The target is a calmodulin-lysine N-methyltransferase from Bdelloidea, or possibly one domain of it: MAKLKICYLNVFESHMFPLTTLLNEHDEPLEIYQTKIGSVGSWCWESAICLAEYCYDHMFDRFKNKRIVEIGSGTGIVGLQLCALGGNVTLTDREEYLELIDFNIKKNQNMLTGTAQGKTLFWGDEINENEDYFQNLDFVIVANCVYHSIELDELIKTICNLCPENSQTSLLCCYELRNDGIRRLVDEFHEKLREKKFSVHPIEQKDLRSKYQNDYNAIVTCQRS

The starting design is a 63-residue minibinder: MKELVDAFRDHMTFLGKEVVKSLDAVEEDGTDDNIEMLDAVAHHADRPAAMHIDTLREEKARQ

Predicted starting complex, target first:
Amino acid sequence: MAKLKICYLNVFESHMFPLTTLLNEHDEPLEIYQTKIGSVGSWCWESAICLAEYCYDHMFDRFKNKRIVEIGSGTGIVGLQLCALGGNVTLTDREEYLELIDFNIKKNQNMLTGTAQGKTLFWGDEINENEDYFQNLDFVIVANCVYHSIELDELIKTICNLCPENSQTSLLCCYELRNDGIRRLVDEFHEKLREKKFSVHPIEQKDLRSKYQNDYNAIVTCQRS
Amino acid sequence: MKELVDAFRDHMTFLGKEVVKSLDAVEEDGTDDNIEMLDAVAHHADRPAAMHIDTLREEKARQ
């Protein structure tokens, strides 16, 4: 009896996580929760925090009233940061992550100046044309989704479905470059994007906060012609 | 202070168990995938630890 609800609530209720360095457009803090149950996708990863902070530091006015989809949202930390800067964000992942995403939306509701919703999106699946939240996007976010044995072709297909050719949609990606194997996988991901007419533009290390200027965290922006 | 220390301990205890699970997986089947997962899990802890330490420093300064 004592532990029947514990593992889910303990993670959300017992951890005031010190990820409160993220601020909305009024400099009020976000509180992003992780869970001990499920997979590592339920954790806040450093490159996602780095991208969220980069968006606040350098793109503060770019998201107001913009239409945004995040692929592989996990905790929702990047998409929620963009929502906190006024964006209209659809946070997507596999169905098992929707409860965590919805929890974090609700916990931050008073700090979100845009709109946020959670939706399932399986990589490689067709996009339903009646799902208007996947149409006419200003930004697509892919945070820390490229790691070992990832299904790159399925991820590329999903990105292409959300970013039509000749659209003004900007793709933002971030990575944790832990070793040479991951660096080669990221290079392969970038080459596959270029094959689909995306330009790939790395963000300079000097524009990251000093704690991320170590060649471990990488951000790219991409546009599709 | 005590609540912040307890949260830090709880988080690090959890991550330590996840590292051990990843090590056990590599011992059971030493695939590149399992080794890469161990690498990711082991690297993950640095950020939470630093943030917990910063939180303790901020609480001390507030007192």

The site is mostly loops, and the binder meets it with two helices. Binder Phe14, Leu15 and Glu18 from the first helix, with Val41 and His44 from the second, gather around target Trp43. The second helix also reaches target Glu46, Arg178 and Asn179. All structures and outcomes here come from comparing computed models, and none is measured. Each step edits the best design so far and is judged against it.

Can you say whether p.His11Gln + p.Met37Glu raises predicted binding? It doesn't; it lowers it sharply. Binder His11 originally rests against target Phe17, and binder Met37 against target Val40. Trading a ring for an amide and a greasy chain for a charge may suit those nonpolar partners poorly, but the variant cannot be placed reliably, so its contacts are unknown.

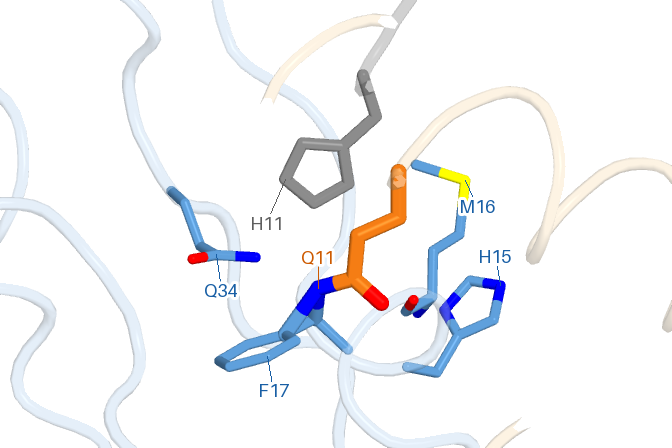
Binder p.His11Gln near target His15, Met16, Phe17 and Gln34, with the old side chain gray, the new one orange and target residues blue. Dashes in these pictures mark polar contacts in a single prediction; the description keeps to bonds found in a majority of the models.

Briefly, what do we expect of p.Glu36Asp + p.His52Phe? Badly impaired binding, in the prediction. Binder Glu36 lies against target His148 and hydrogen-bonds to target Asn179, while binder His52 meets target Phe17. Aspartate keeps the charge but may fall short of its partners. With no dependable pose afterward, either edit could be responsible.

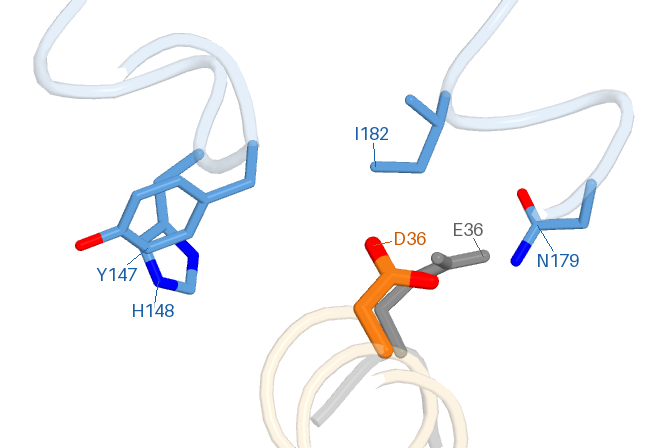
Binder p.Glu36Asp near target Tyr147, His148, Asn179 and Ile182.

How is modelled binding affected by p.His11Tyr + p.Glu18Pro + p.Asp39Glu? Very negatively. The original residues touch target Phe17, Trp43 and Asn179, respectively, and the variant finds no convincing fit. Proline lacks the backbone hydrogen that a helix uses, so it may distort the first helix, though it is only one of three suspects.

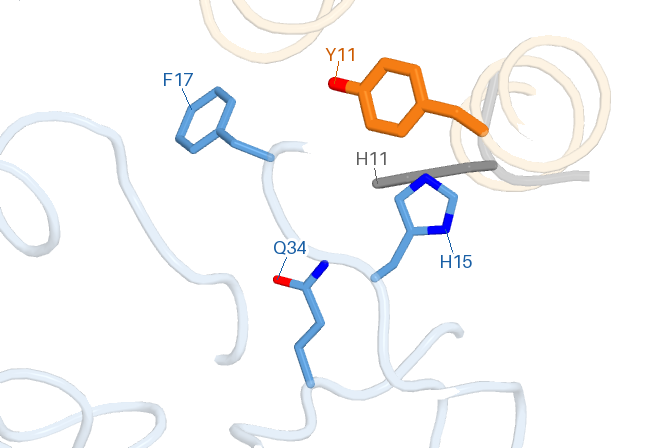
Binder p.His11Tyr near target His15, Phe17 and Gln34.

Does p.Ala7Ser + p.Asp10His + p.Met37Gln raise computed binding? No, it lowers it greatly. Binder Ala7 only grazes target His15, but binder Asp10 forms a salt bridge with target Lys36. The edits remove that negative charge and again make the partner of target Val40 polar. Either could explain why the pose becomes uncertain.

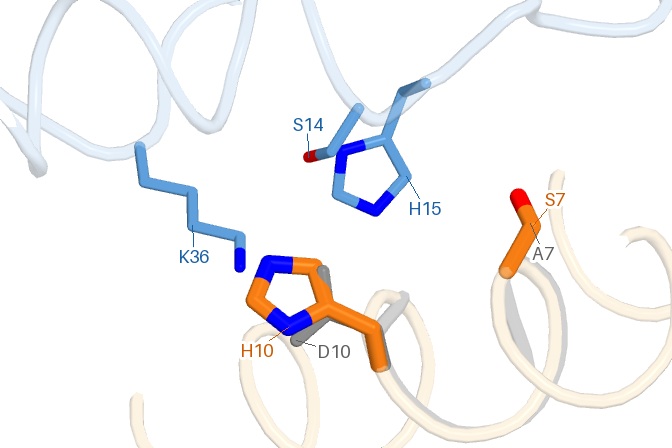
Binder p.Ala7Ser + p.Asp10His, overlaid on the earlier pose, near target Ser14, His15 and Lys36.

In brief, what does p.Glu36Asp + p.Ala40Met do to predicted binding? It impairs it severely, leaving no trustworthy pose. Small binder Ala40 sits against target Trp45 and Arg178, where methionine may not fit. Shortening binder Glu36 also endangers its hydrogen bond to target Asn179, so crowding is only one reading.

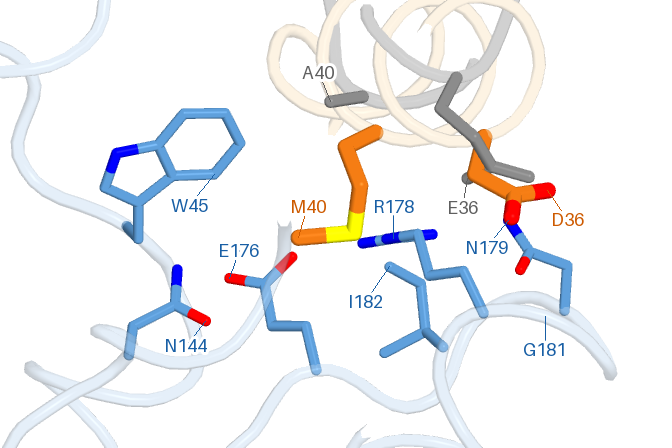
Binder p.Glu36Asp + p.Ala40Met near target Trp45, Arg178 and Asn179.

How does modelled binding respond to p.Glu18Tyr + p.Asp39Gln? It falls steeply. Binder Glu18 lies along target Trp43, and binder Asp39 hydrogen-bonds to target Asn179. Tyrosine adds bulk, while glutamine adds length and drops a charge. Both could disturb the fit, but the new placement is too doubtful to tell.

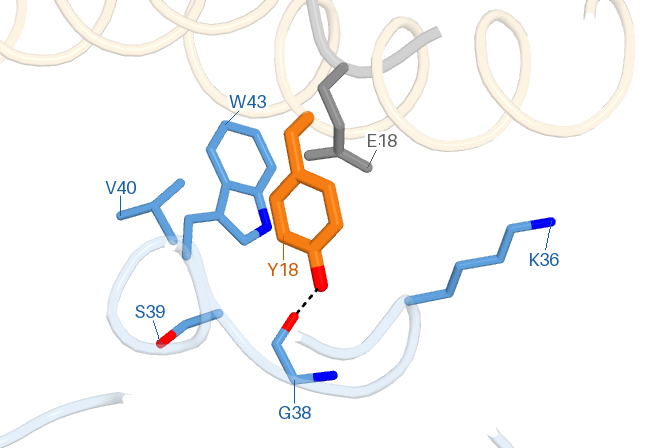
Binder p.Glu18Tyr near target Lys36, Val40 and Trp43.

Would you say p.Leu15Ser + p.Glu18Pro raises predicted binding? It doesn't; it lowers it heavily. Both original side chains lean on target Trp43, and the variant has no settled position. Serine offers an aromatic ring little nonpolar surface, and proline may bend the helix that presents it.

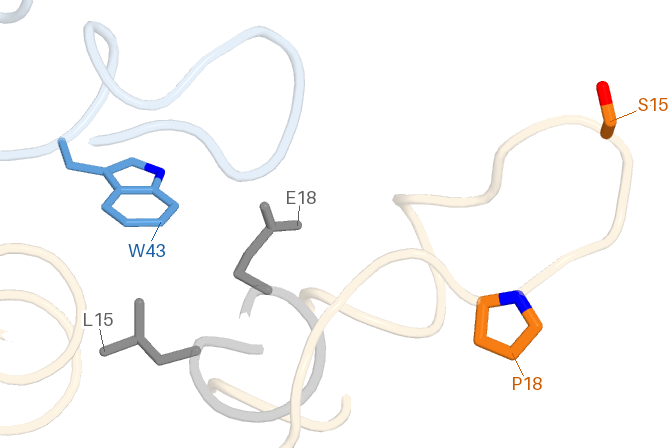
Binder p.Leu15Ser + p.Glu18Pro, overlaid on the earlier pose, near target Trp43.

Quickly, what of p.Asp39Glu + p.Thr55Met and computed binding? It is much impaired, with no reliable pose. Binder Thr55 merely brushes target Pro18, whereas binder Asp39 hydrogen-bonds to target Asn179. An extra carbon could spoil that bond's geometry, although the larger methionine might cause trouble of its own.

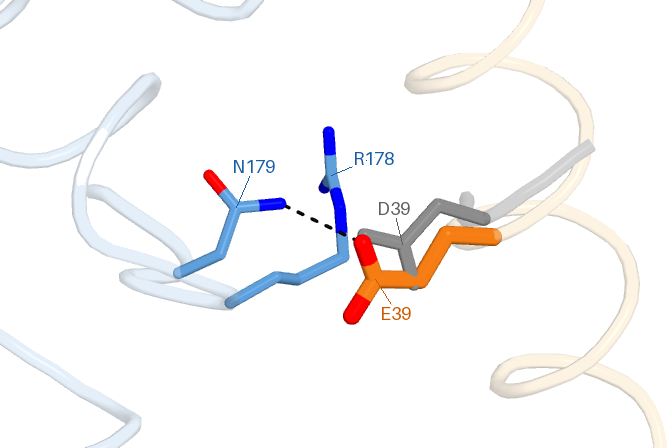
Binder p.Asp39Glu near target Arg178 and Asn179.

How is predicted binding affected by p.Asp10Ser + p.Glu18Gln + p.Met51Arg? It isn't, really. Binder Ser10 gives up the salt bridge to target Lys36, binder Gln18 still covers target Trp43, and binder position 51 leaves target Pro18 to sit near the like charge of target Lys211. Elsewhere, binder Asp39 gains a salt bridge to target Arg178, and binder His43 a hydrogen bond to target Glu176. Gains and losses may cancel, and the starting design stays.

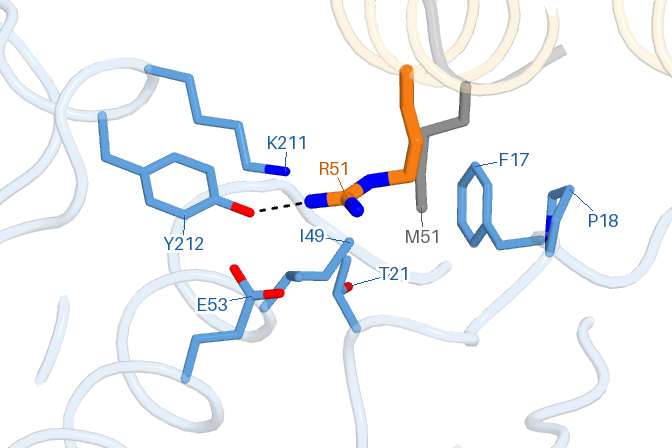
Binder p.Met51Arg near target Pro18, Ile49, Lys211 and Tyr212.

In short, what does p.Asp39Leu + p.Ala40Lys do to modelled binding? It impairs it greatly. Leucine's side chain cannot hydrogen-bond to target Asn179, and lysine brings length and positive charge to a spot beside target Arg178. Both explanations are inferences, since no credible pose emerges.

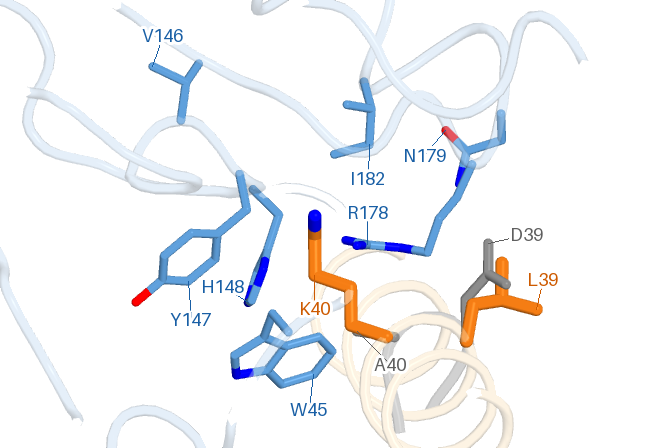
Binder p.Asp39Leu + p.Ala40Lys, overlaid on the earlier pose, near target Trp45, Arg178 and Asn179.

How does computed binding fare with p.Asp10Asn + p.Asp33Asn? Far worse, and the placement is uncertain. Binder Asp10 pairs with target Lys36, and binder Asp33 hydrogen-bonds to target Ser149. Asparagine keeps their shape without their charge. Since the variant carrying Ser10 holds level, losing that salt bridge may not be the whole explanation.

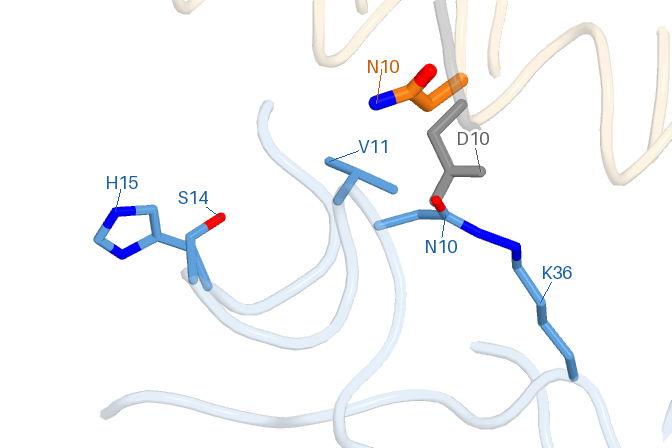
Binder p.Asp10Asn near target Ser14, His15 and Lys36.

Can you say whether p.Gly30Pro + p.Met51Arg raises predicted binding? It does, and both edits carry forward. Binder Arg51 keeps methionine's contact with target Pro18 and adds a salt bridge to target Glu46. Binder Asp39 gains a salt bridge to target Arg178, while binder His43 and Arg47 gain hydrogen bonds to target Glu176 and Tyr216, respectively. Binder position 30 has no lasting target contact before or after, but proline may stiffen the loop between the helices. Arg51 has already appeared in a level result, so we cannot credit it alone.

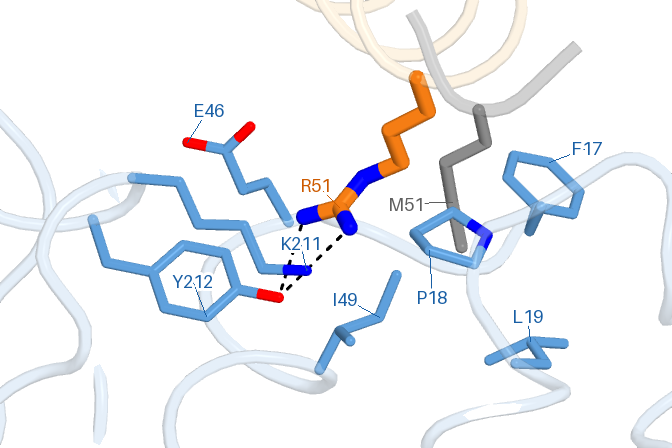
Binder p.Met51Arg near target Pro18, Glu46, Ile49 and Lys211.

Briefly, what of p.Glu27Lys + p.Pro48Ala + p.Thr55Ala and modelled binding? It improves greatly, and all three join the best design so far. None of the new residues steadily touches the target, and binder position 48 even loses its contact with target Phe17. Binder His43 now also presses against target Glu176, while contacts with target Met16 and Val40 fall away. These changes hardly explain the gain. Removing a proline from within the second helix may let it form more regularly, but no variant isolates that edit.

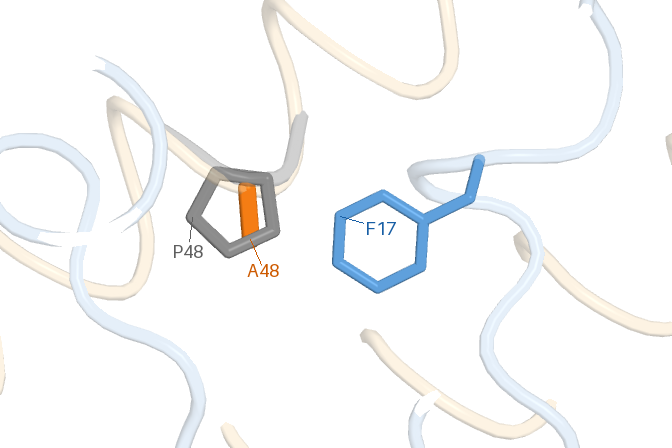
Binder p.Pro48Ala near target Phe17.

How is predicted binding affected by p.His43Val + p.Arg47Pro? Very negatively. Binder Val43 still touches target Arg178 and Tyr216 but loses histidine's hydrogen bond to target Glu176. Binder Arg47 offers a salt bridge to target Glu46 and a hydrogen bond to target Tyr216, whereas proline only skims that glutamate and may kink the helix. Binder Asp39 also loses its salt bridge. New packing elsewhere apparently cannot replace this polar network.

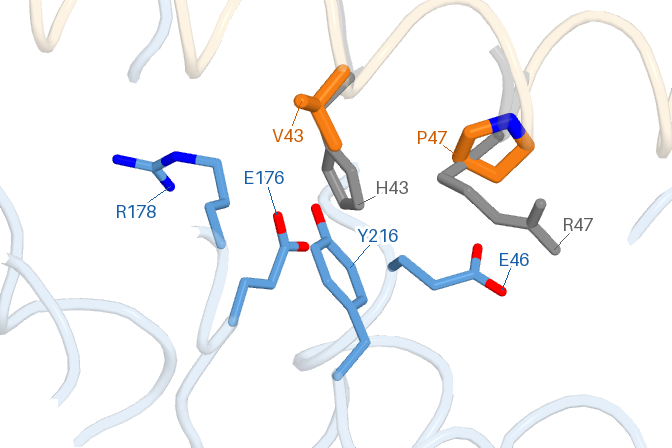
Binder p.His43Val + p.Arg47Pro near target Glu46, Glu176, Arg178 and Tyr216.

Does p.Ala7Gln + p.Phe14Met + p.Glu36Thr raise computed binding? No, it lowers it sharply, and the pose moves. Binder Met14 keeps target Lys36 and Trp43 but loses target Phe12, which the aromatic ring reaches. Binder Thr36, short and neutral, gives up target His148, Asn179 and a salt bridge to target Arg178. Binder position 7 has no stable contact either way, making the other two edits likelier causes.

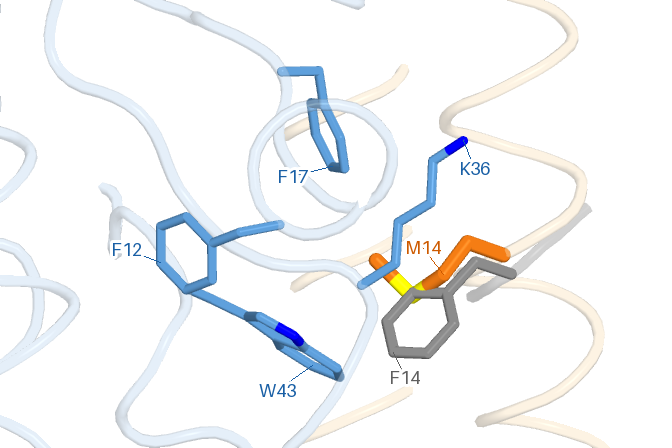
Binder p.Phe14Met near target Phe12, Phe17, Lys36 and Trp43.

What does p.Arg51Trp + p.Arg62Lys do to predicted binding? Essentially nothing, so neither edit is kept. By now binder Arg51 rests on target Ile49 and hydrogen-bonds to target Tyr212, close to positive target Lys211. Tryptophan keeps the isoleucine contact, adds target Phe17 and sheds both the hydrogen bond and the like charge, plausibly an even trade. Binder position 62 stays out of steady contact.

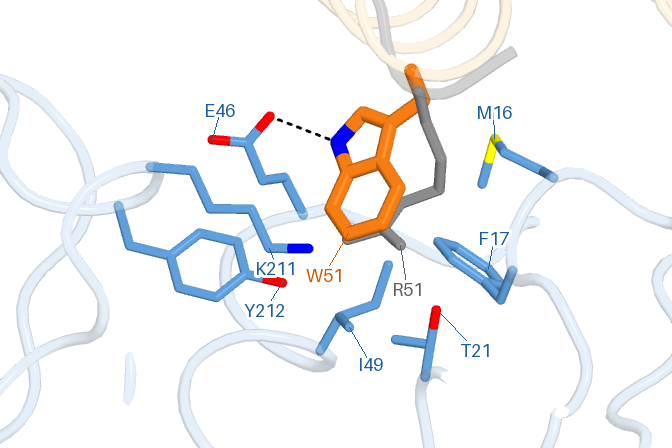
Binder p.Arg51Trp near target Phe17, Ile49, Lys211 and Tyr212.

How is modelled binding affected by p.Glu18Gln + p.Val19Ile + p.Ala48Val? It isn't, really, and the edits are left behind. Binder Gln18 lies against target Trp43 as glutamate does, suggesting again that shape matters more than charge there. Binder positions 19 and 48 make no persistent target contact with either side chain.

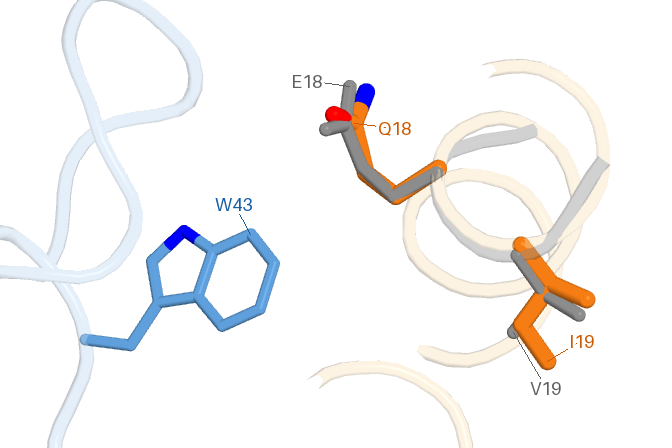
Binder p.Glu18Gln + p.Val19Ile near target Trp43.

The best design overall carries p.Glu27Lys + p.Gly30Pro + p.Pro48Ala + p.Met51Arg + p.Thr55Ala, has a confidently modelled interface and is predicted to bind far better than the start: MKELVDAFRDHMTFLGKEVVKSLDAVKEDPTDDNIEMLDAVAHHADRAAARHIDALREEKARQ

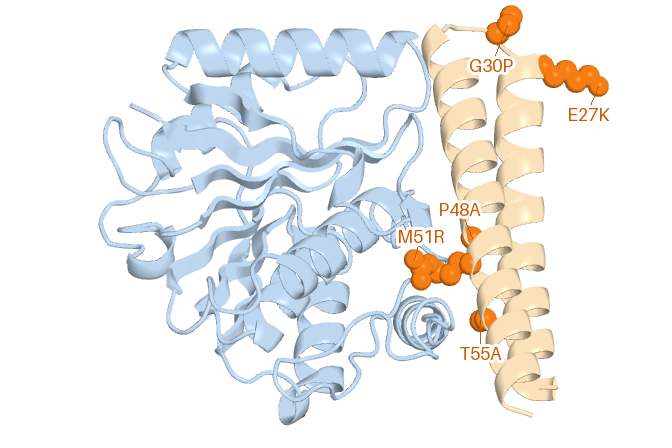
The final complex, with the target pale blue, the binder pale orange and side chains that differ from the start as orange spheres.

So what does this target want from a binder? The predictions favor a snug cover for target Trp43, built from binder Phe14, Leu15, Val41 and His44, with glutamate or glutamine at binder position 18. The ring of binder Phe14 also joins binder His11 against target Phe12.

Along the second helix, they favor polar side chains of matching charge and reach. Acidic binder Glu36 and Asp39 meet target Arg178 and Asn179, binder His43 hydrogen-bonds to target Glu176, and basic binder Arg47 engages target Glu46 and Tyr216. Binder position 51 accepts either arginine or tryptophan.

Because the edits come in groups, the warnings are inferences. The predictions lean against shortening binder Glu36, replacing binder Asp39, enlarging binder Ala40 or making binder positions 15 and 37 polar. They accommodate proline in the connecting loop and favor keeping it out of both helices.